# Editing a minibinder against a CGNR zinc finger protein

Target, a zinc finger CGNR domain-containing protein from Rhodanobacteraceae: MSLQPADIEVVGGRLCLDFVNTRHSHFDPQPRDYLGDYADLLRWAQDCVGALSPAQARRLARAARAHPRRTEATMAAARALRDRLYRVFEAAARGAAPDRADLDALNRALAEALAHRRLAPDAGWQWRWEPEDALELPLWQVLASAAEVLTGDDLSRLKQCPAPDGCGWLFYDVSKNRSRRWCSMRTCGNPAKVRRFQQRHRA

Starting binder, 78 residues: MKSSALDEALLEFVENLYWLIPQYYRKQLKKLSRKVFYYDDKGDTKKSEKYKKKYFKVLEKMSEVKKEYRKFEALFEQ

In silico complex, binder last:
Amino acid sequence: MSLQPADIEVVGGRLCLDFVNTRHSHFDPQPRDYLGDYADLLRWAQDCVGALSPAQARRLARAARAHPRRTEATMAAARALRDRLYRVFEAAARGAAPDRADLDALNRALAEALAHRRLAPDAGWQWRWEPEDALELPLWQVLASAAEVLTGDDLSRLKQCPAPDGCGWLFYDVSKNRSRRWCSMRTCGNPAKVRRFQQRHRA
Amino acid sequence: MKSSALDEALLEFVENLYWLIPQYYRKQLKKLSRKVFYYDDKGDTKKSEKYKKKYFKVLEKMSEVKKEYRKFEALFEQ
């Protein structure tokens, strides 16, 4: 049975961390991927993390059907960004500098994304992304989120789940004492499920 | 089915509801998860389980709202 975006637990604490966590078990030799195509990306963005309204998701679905080559290119860019962000955040969580090539590519992607942000006075001043049917719009939101995390409050709150033999998910620990150890309430925070996972992977 | 001004108004209204209601639940889930992790770290199993039950109850409510929207969404995918 294939993984579906609705099955993913959303516990990263920031949009960009929830995005990198769409690939389960970065240490597993057979990593699971919750995002098989662009439709899964839209469903994840709308239903799982709430980054797209239903109207926005419908608009992007229409644009994707009209532009299949661009849609495939956007999904390839999404997977590349996900892997790059994981490496950057993993280094940041250790207090290390990221690979220069990853940082350079991240900065180029961020500059392109931010060029699409517009001030709009509708019902008060707000930011909008334009054009509204740009296939990359979910990635622009992820990139903005990543910049906020990396330049923001306290990178010591950025942590990687220590669960043996498989998790590696990233989360932003907003607990008062920075004491959160597990990424998940269902799996990594449940010792019985962790032991069963370990036993299945001993063979 | 999207041919009348009334149909357009109904779609927009339903979309606004399915934007706002899940966003409210997501804010509640975020607050509840912080309490679950806080009491788990403190070793207070009773309070951690209390907030975990509340977390999953809110998650179930949000899932039901999403299911209802998918039924409505199907009317406009033709």

The site included a helical patch of the target around D47, P54 and R58, and a loop running from S179 to R186. The binder faced both with two helices. All structures and binding effects described here were computed, and none was measured.

## 1. F37I

Binder F37, on the first helix, lay against target R180 and M185. Replacing it with isoleucine was predicted to destabilize the complex. The variant could not be placed reliably, so its contacts were unknown; a branched side chain may fit this loop less well than a flat ring.

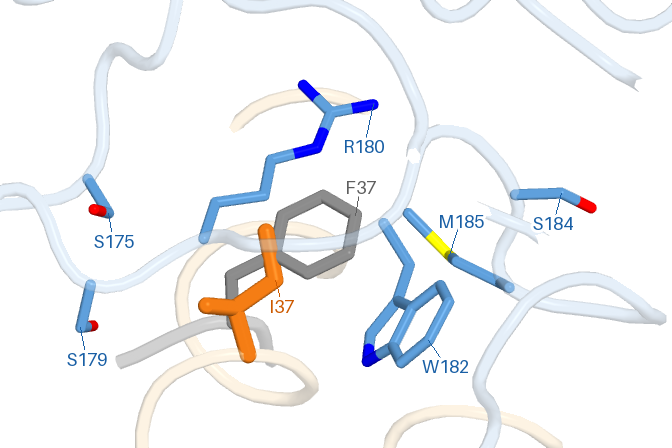
Binder F37I near target R180 and M185, with the old side chain gray, the new one orange and target residues blue. Dashes in these pictures mark polar contacts in a single prediction; the discussion ignores those that don't recur across predictions.

## 2. Y55D

Binder Y55, on the second helix, rested on target M185. With aspartate there, predicted affinity was lower. No dependable pose emerged, but a short, charged group would plausibly cover methionine poorly.

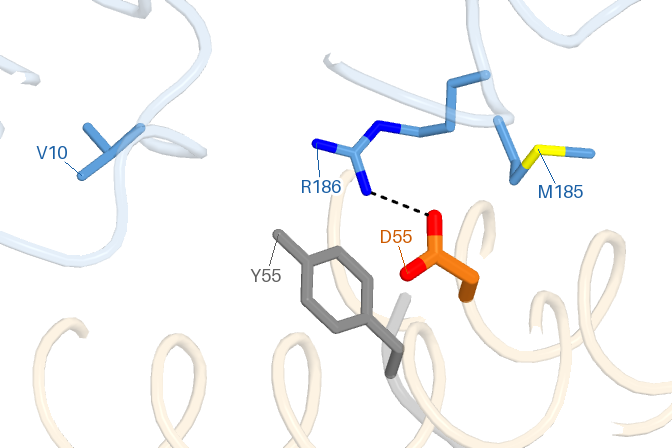
Binder Y55D near target V10, M185 and R186.

## 3. Y18M and F37K

Binder Y18 grazed target P54, while F37 met R180 and M185. The paired edits had a negative predicted effect, and the binding geometry was uncertain. Lysine might be repelled by R180, though either edit could have been responsible.

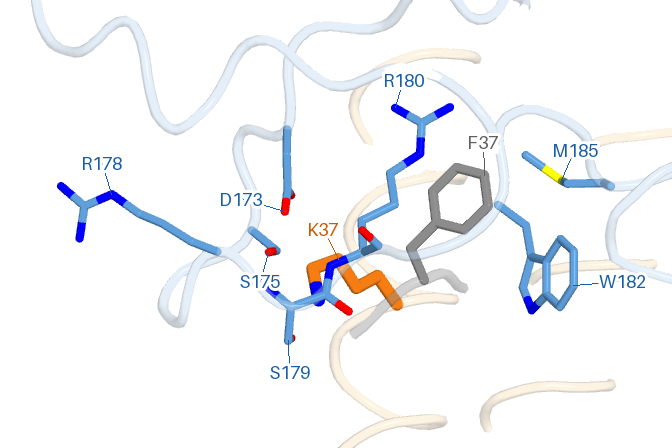
Binder F37K, overlaid on the earlier pose, near target R180, W182 and M185.

## 4. L11G, D41G, F56A and R70Q

Binder L11 touched target R58, D41 hydrogen-bonded to S179, and F56 leaned on R186. Binder R70 formed a salt bridge with target D47 but sat near the like charge of R43.

The variant was less likely to bind, by the model, and had no trustworthy pose. The edits trimmed side chains along the interface, and glycines can loosen a helix, but the causes could not be separated.

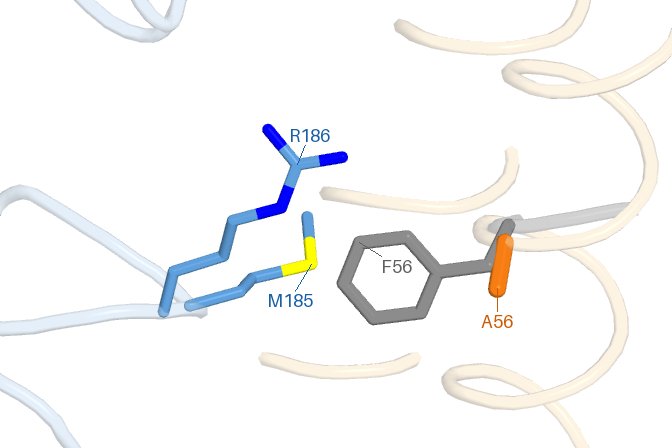
Binder F56A, overlaid on the earlier pose, near target M185 and R186.

## 5. E15S and L59F

Binder E15 contacted target P54 and A55 and formed a salt bridge with R58; L59 only brushed R186. Together, the edits were predicted to stabilize the complex, and both entered the working design.

S15 stayed against target P54 and hydrogen-bonded to R58, while F59 reached D7, I8, E9 and R186. The larger ring may have filled spare room, although neither edit was tested alone.

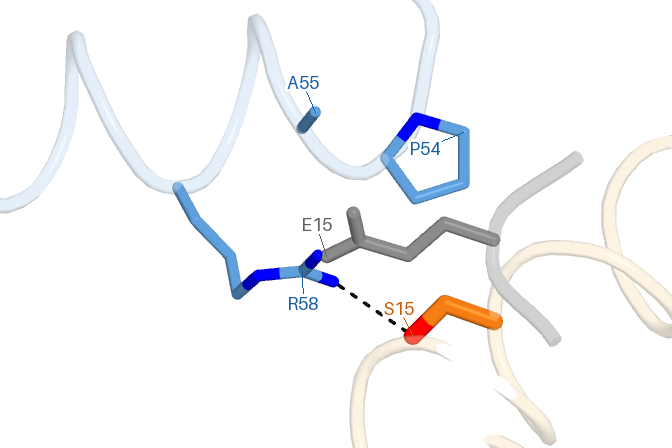
Binder E15S near target P54, A55 and R58.

## 6. Y18N

In the working design, binder Y18 now hydrogen-bonded to target D47. Asparagine was expected to reduce affinity. N18 held no lasting contact, probably because it was too short. Nearby, binder W19 shifted from target G50 toward Q46, and S15 left P54.

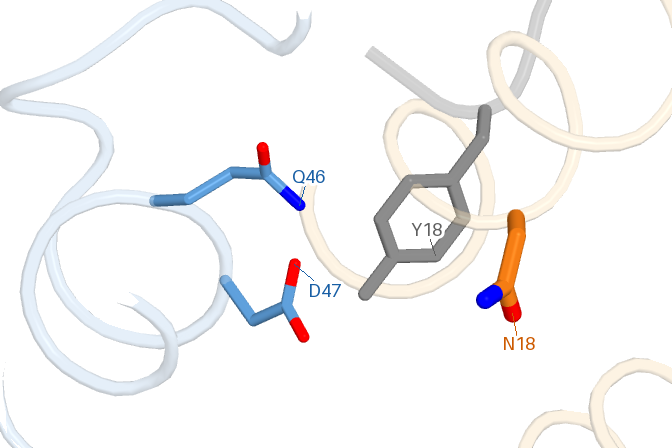
Binder Y18N near target Q46 and D47.

## 7. K66Y

Binder K66 lay against target D47. Predicted affinity was lower with tyrosine, even though Y66 kept that contact and added a hydrogen bond to the D47 backbone. Losing a positive charge beside the aspartate may have outweighed the new bond.

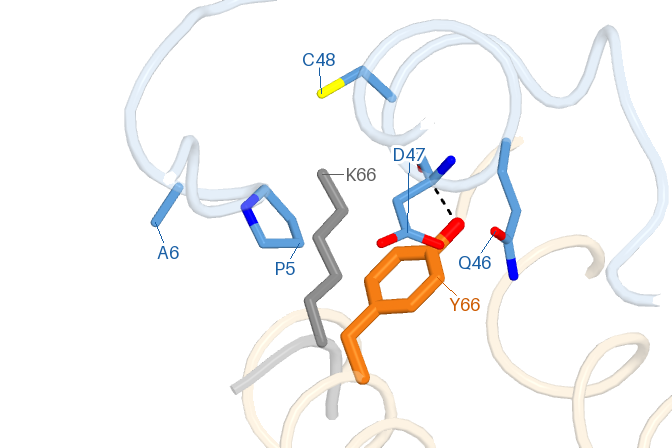
Binder K66Y near target A6, D47 and C48.

## 8. F37H

Binder F37 still sat against target R180 and M185. The predicted effect of histidine was positive, and the edit was kept.

H37 preserved both contacts, hydrogen-bonded to target R180 and reached W182. Binder V36 and D40 also met W182, and D41 gained a salt bridge with R181. A compact ring with polar atoms seemed to suit this loop.

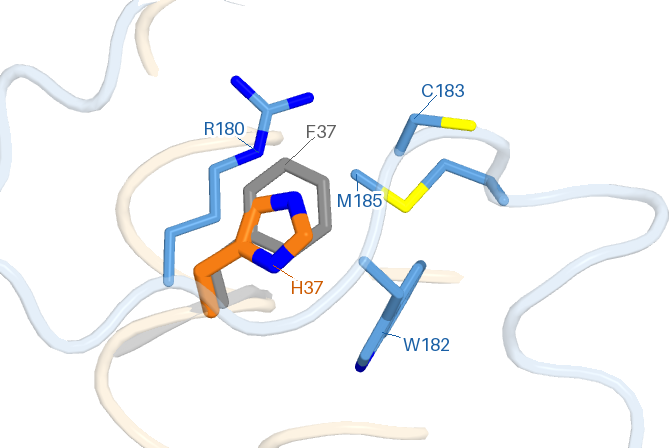
Binder F37H near target R180, W182 and M185.

## 9. Y69K

Binder Y69 skimmed target Q46, P54 and R58. Lysine left predicted affinity essentially unchanged and was not adopted. K69 gained a hydrogen bond to target Q46 and a salt bridge with D47, but binder S15 lost its bond to R58, so the changes may have cancelled.

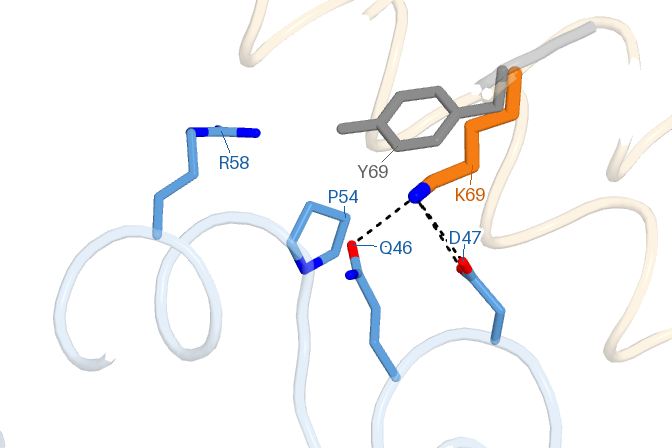
Binder Y69K near target Q46, D47, P54 and R58.

## 10. R70T

Binder R70 now made only glancing contact with target A6 and R43. Threonine was predicted to destabilize the complex. T70 had no persistent partner, and such slight lost contacts did not explain the result.

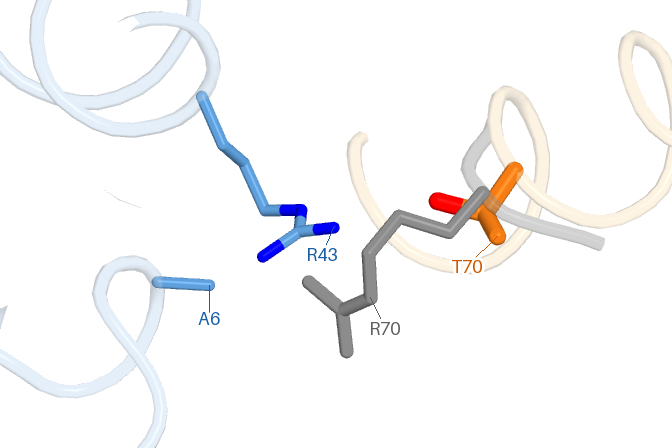
Binder R70T near target A6 and R43.

## 11. H37W

Binder H37 hydrogen-bonded to target R180 and nestled against W182 and M185. With tryptophan, the model made binding less likely. W37 touched only R180, without the hydrogen bond, and binder V36 and D40 lost hold of W182. The double ring was probably too bulky.

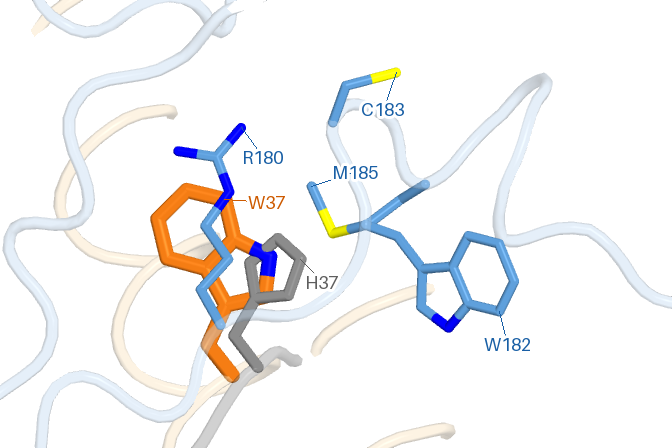
Binder H37W near target R180, W182 and M185.

## 12. L20N, P22F, S48M and K52L

Binder L20 and S48 had no regular target contacts, P22 grazed target D47, and K52 hydrogen-bonded to the G189 backbone. The combination was expected to enhance affinity and became the working design.

F22 covered target D47, C48 and G50, M48 met W182, and L52 met M185; N20 stayed off the interface. Added nonpolar contact may have helped, as might removing proline from a helix, but no edit was isolated.

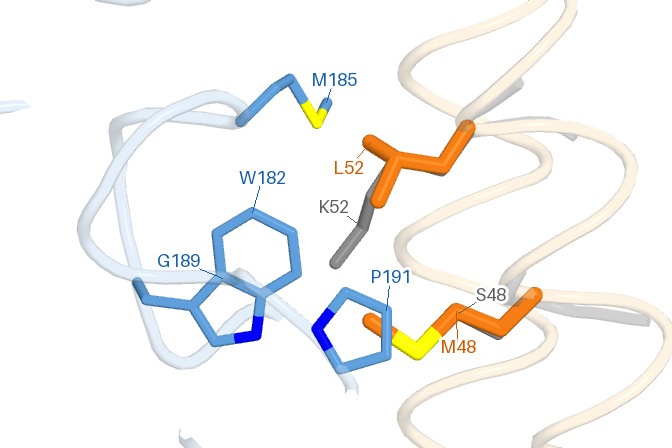
Binder K52L and S48M near target W182, M185, G189 and P191.

## 13. F56N

Binder F56 lay across target M185 and R186. Predicted affinity was higher with asparagine, which was carried forward.

N56 stayed against target R186 and hydrogen-bonded to it, suggesting that an amide suited this arginine better than a nonpolar ring. Binder D40 and M48 gained contact with M185, while V36 and H37 left W182.

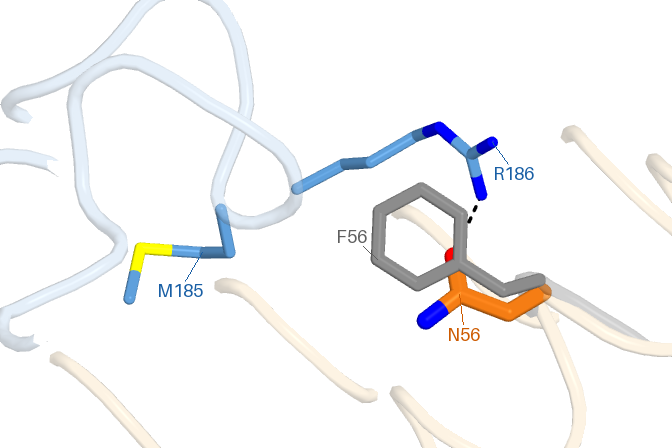
Binder F56N near target M185 and R186.

## 14. M48I, Y55K, F59I and Y69W

Binder M48 touched target M185, Y55 hydrogen-bonded to E9, F59 contacted E9 and R186, and Y69 hydrogen-bonded to R58. The predicted effect of the set was negative.

I48 moved to target P191, K55 formed a salt bridge with E9 and touched R186, I59 retained only R186, and W69 met Q46 and P54. Binder D41 lost its bond to S179. Removing the rings near E9 may have hurt, but the edits were confounded.

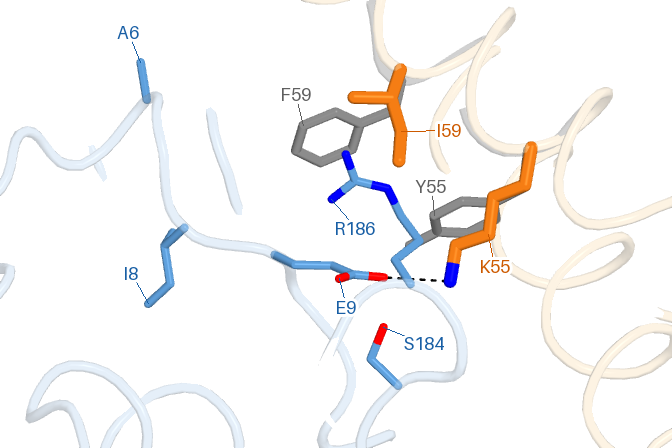
Binder Y55K and F59I near target I8, E9 and R186.

## 15. Y18G and F22Y

Binder Y18 hydrogen-bonded to target D47, and F22 spanned D47, C48 and G50. The pair was expected to reduce affinity.

G18 made no stable contact, Y22 kept only D47, and binder Y69 and E73 lost their links to target R58. The decline resembled round 6, where Y18 was also shortened, though F22Y may have contributed.

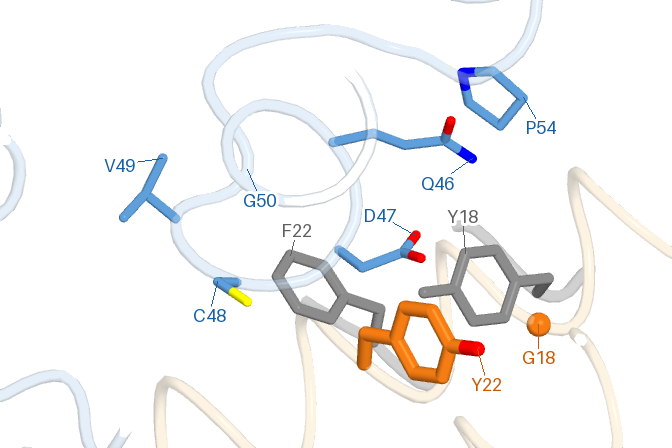
Binder F22Y and Y18G near target D47, C48, G50 and P54.

## 16. W19F and Y69K

Binder W19 spread over target Q46, G50 and L52 through P54, while Y69 hydrogen-bonded to R58. These edits were predicted to stabilize the complex, and both were kept.

F19 touched just target S53 and P54, and K69 formed a salt bridge with D47. Binder E12 paired with R58 as L11 and S15 released it, and Y18 lost its bond to D47. The smaller ring may have let the helix resettle. Y69K had been neutral in round 9, but that different background did not establish W19F as the cause.

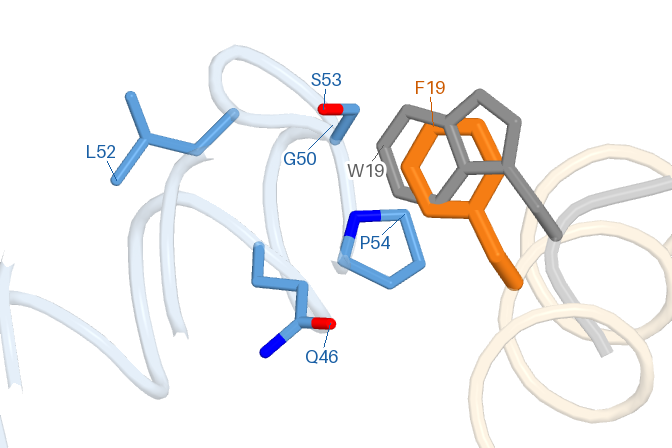
Binder W19F near target Q46, G50, S53 and P54.

## What this target wants from a binder

The round 16 design was the best overall, with a confidently modelled interface and far higher predicted affinity than the start. It carried E15S, W19F, L20N, P22F, F37H, S48M, K52L, F56N, L59F and Y69K.

Final sequence: MKSSALDEALLEFVSNLYFNIFQYYRKQLKKLSRKVHYYDDKGDTKKMEKYLKKYNKVFEKMSEVKKEKRKFEALFEQ

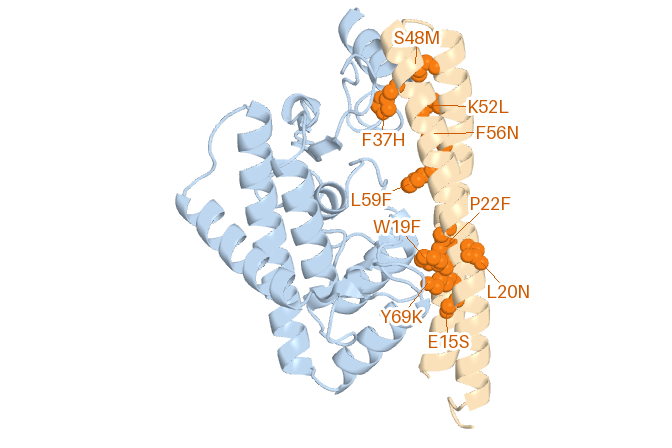
The final complex, with the target pale blue, the binder pale orange and changed side chains as orange spheres.

At the target loop, the predictions favored compact hydrogen-bonding side chains beside arginines: binder H37 at R180 and N56 at R186, each supported by a single edit. Nonpolar binder V36, M48 and L52 surrounded target M185, and aromatic Y55 and F59 lay against E9 and R186, although the gains involving 48, 52 and 59 came in groups.

At the helical patch, the favored design placed binder S15 and F19 against target P54, and F22, R26, K66 and K69 around D47. Complementary charges also paired binder E12 with target R58, D40 with R181, E49 with R195, E60 with R186 and K67 with D7; these pairs were not tested individually.

The predictions argued against isoleucine or tryptophan at binder position 37, aspartate at 55, tyrosine at 66, threonine at 70 and shortening Y18. An extra hydrogen bond or salt bridge did not by itself ensure higher predicted affinity.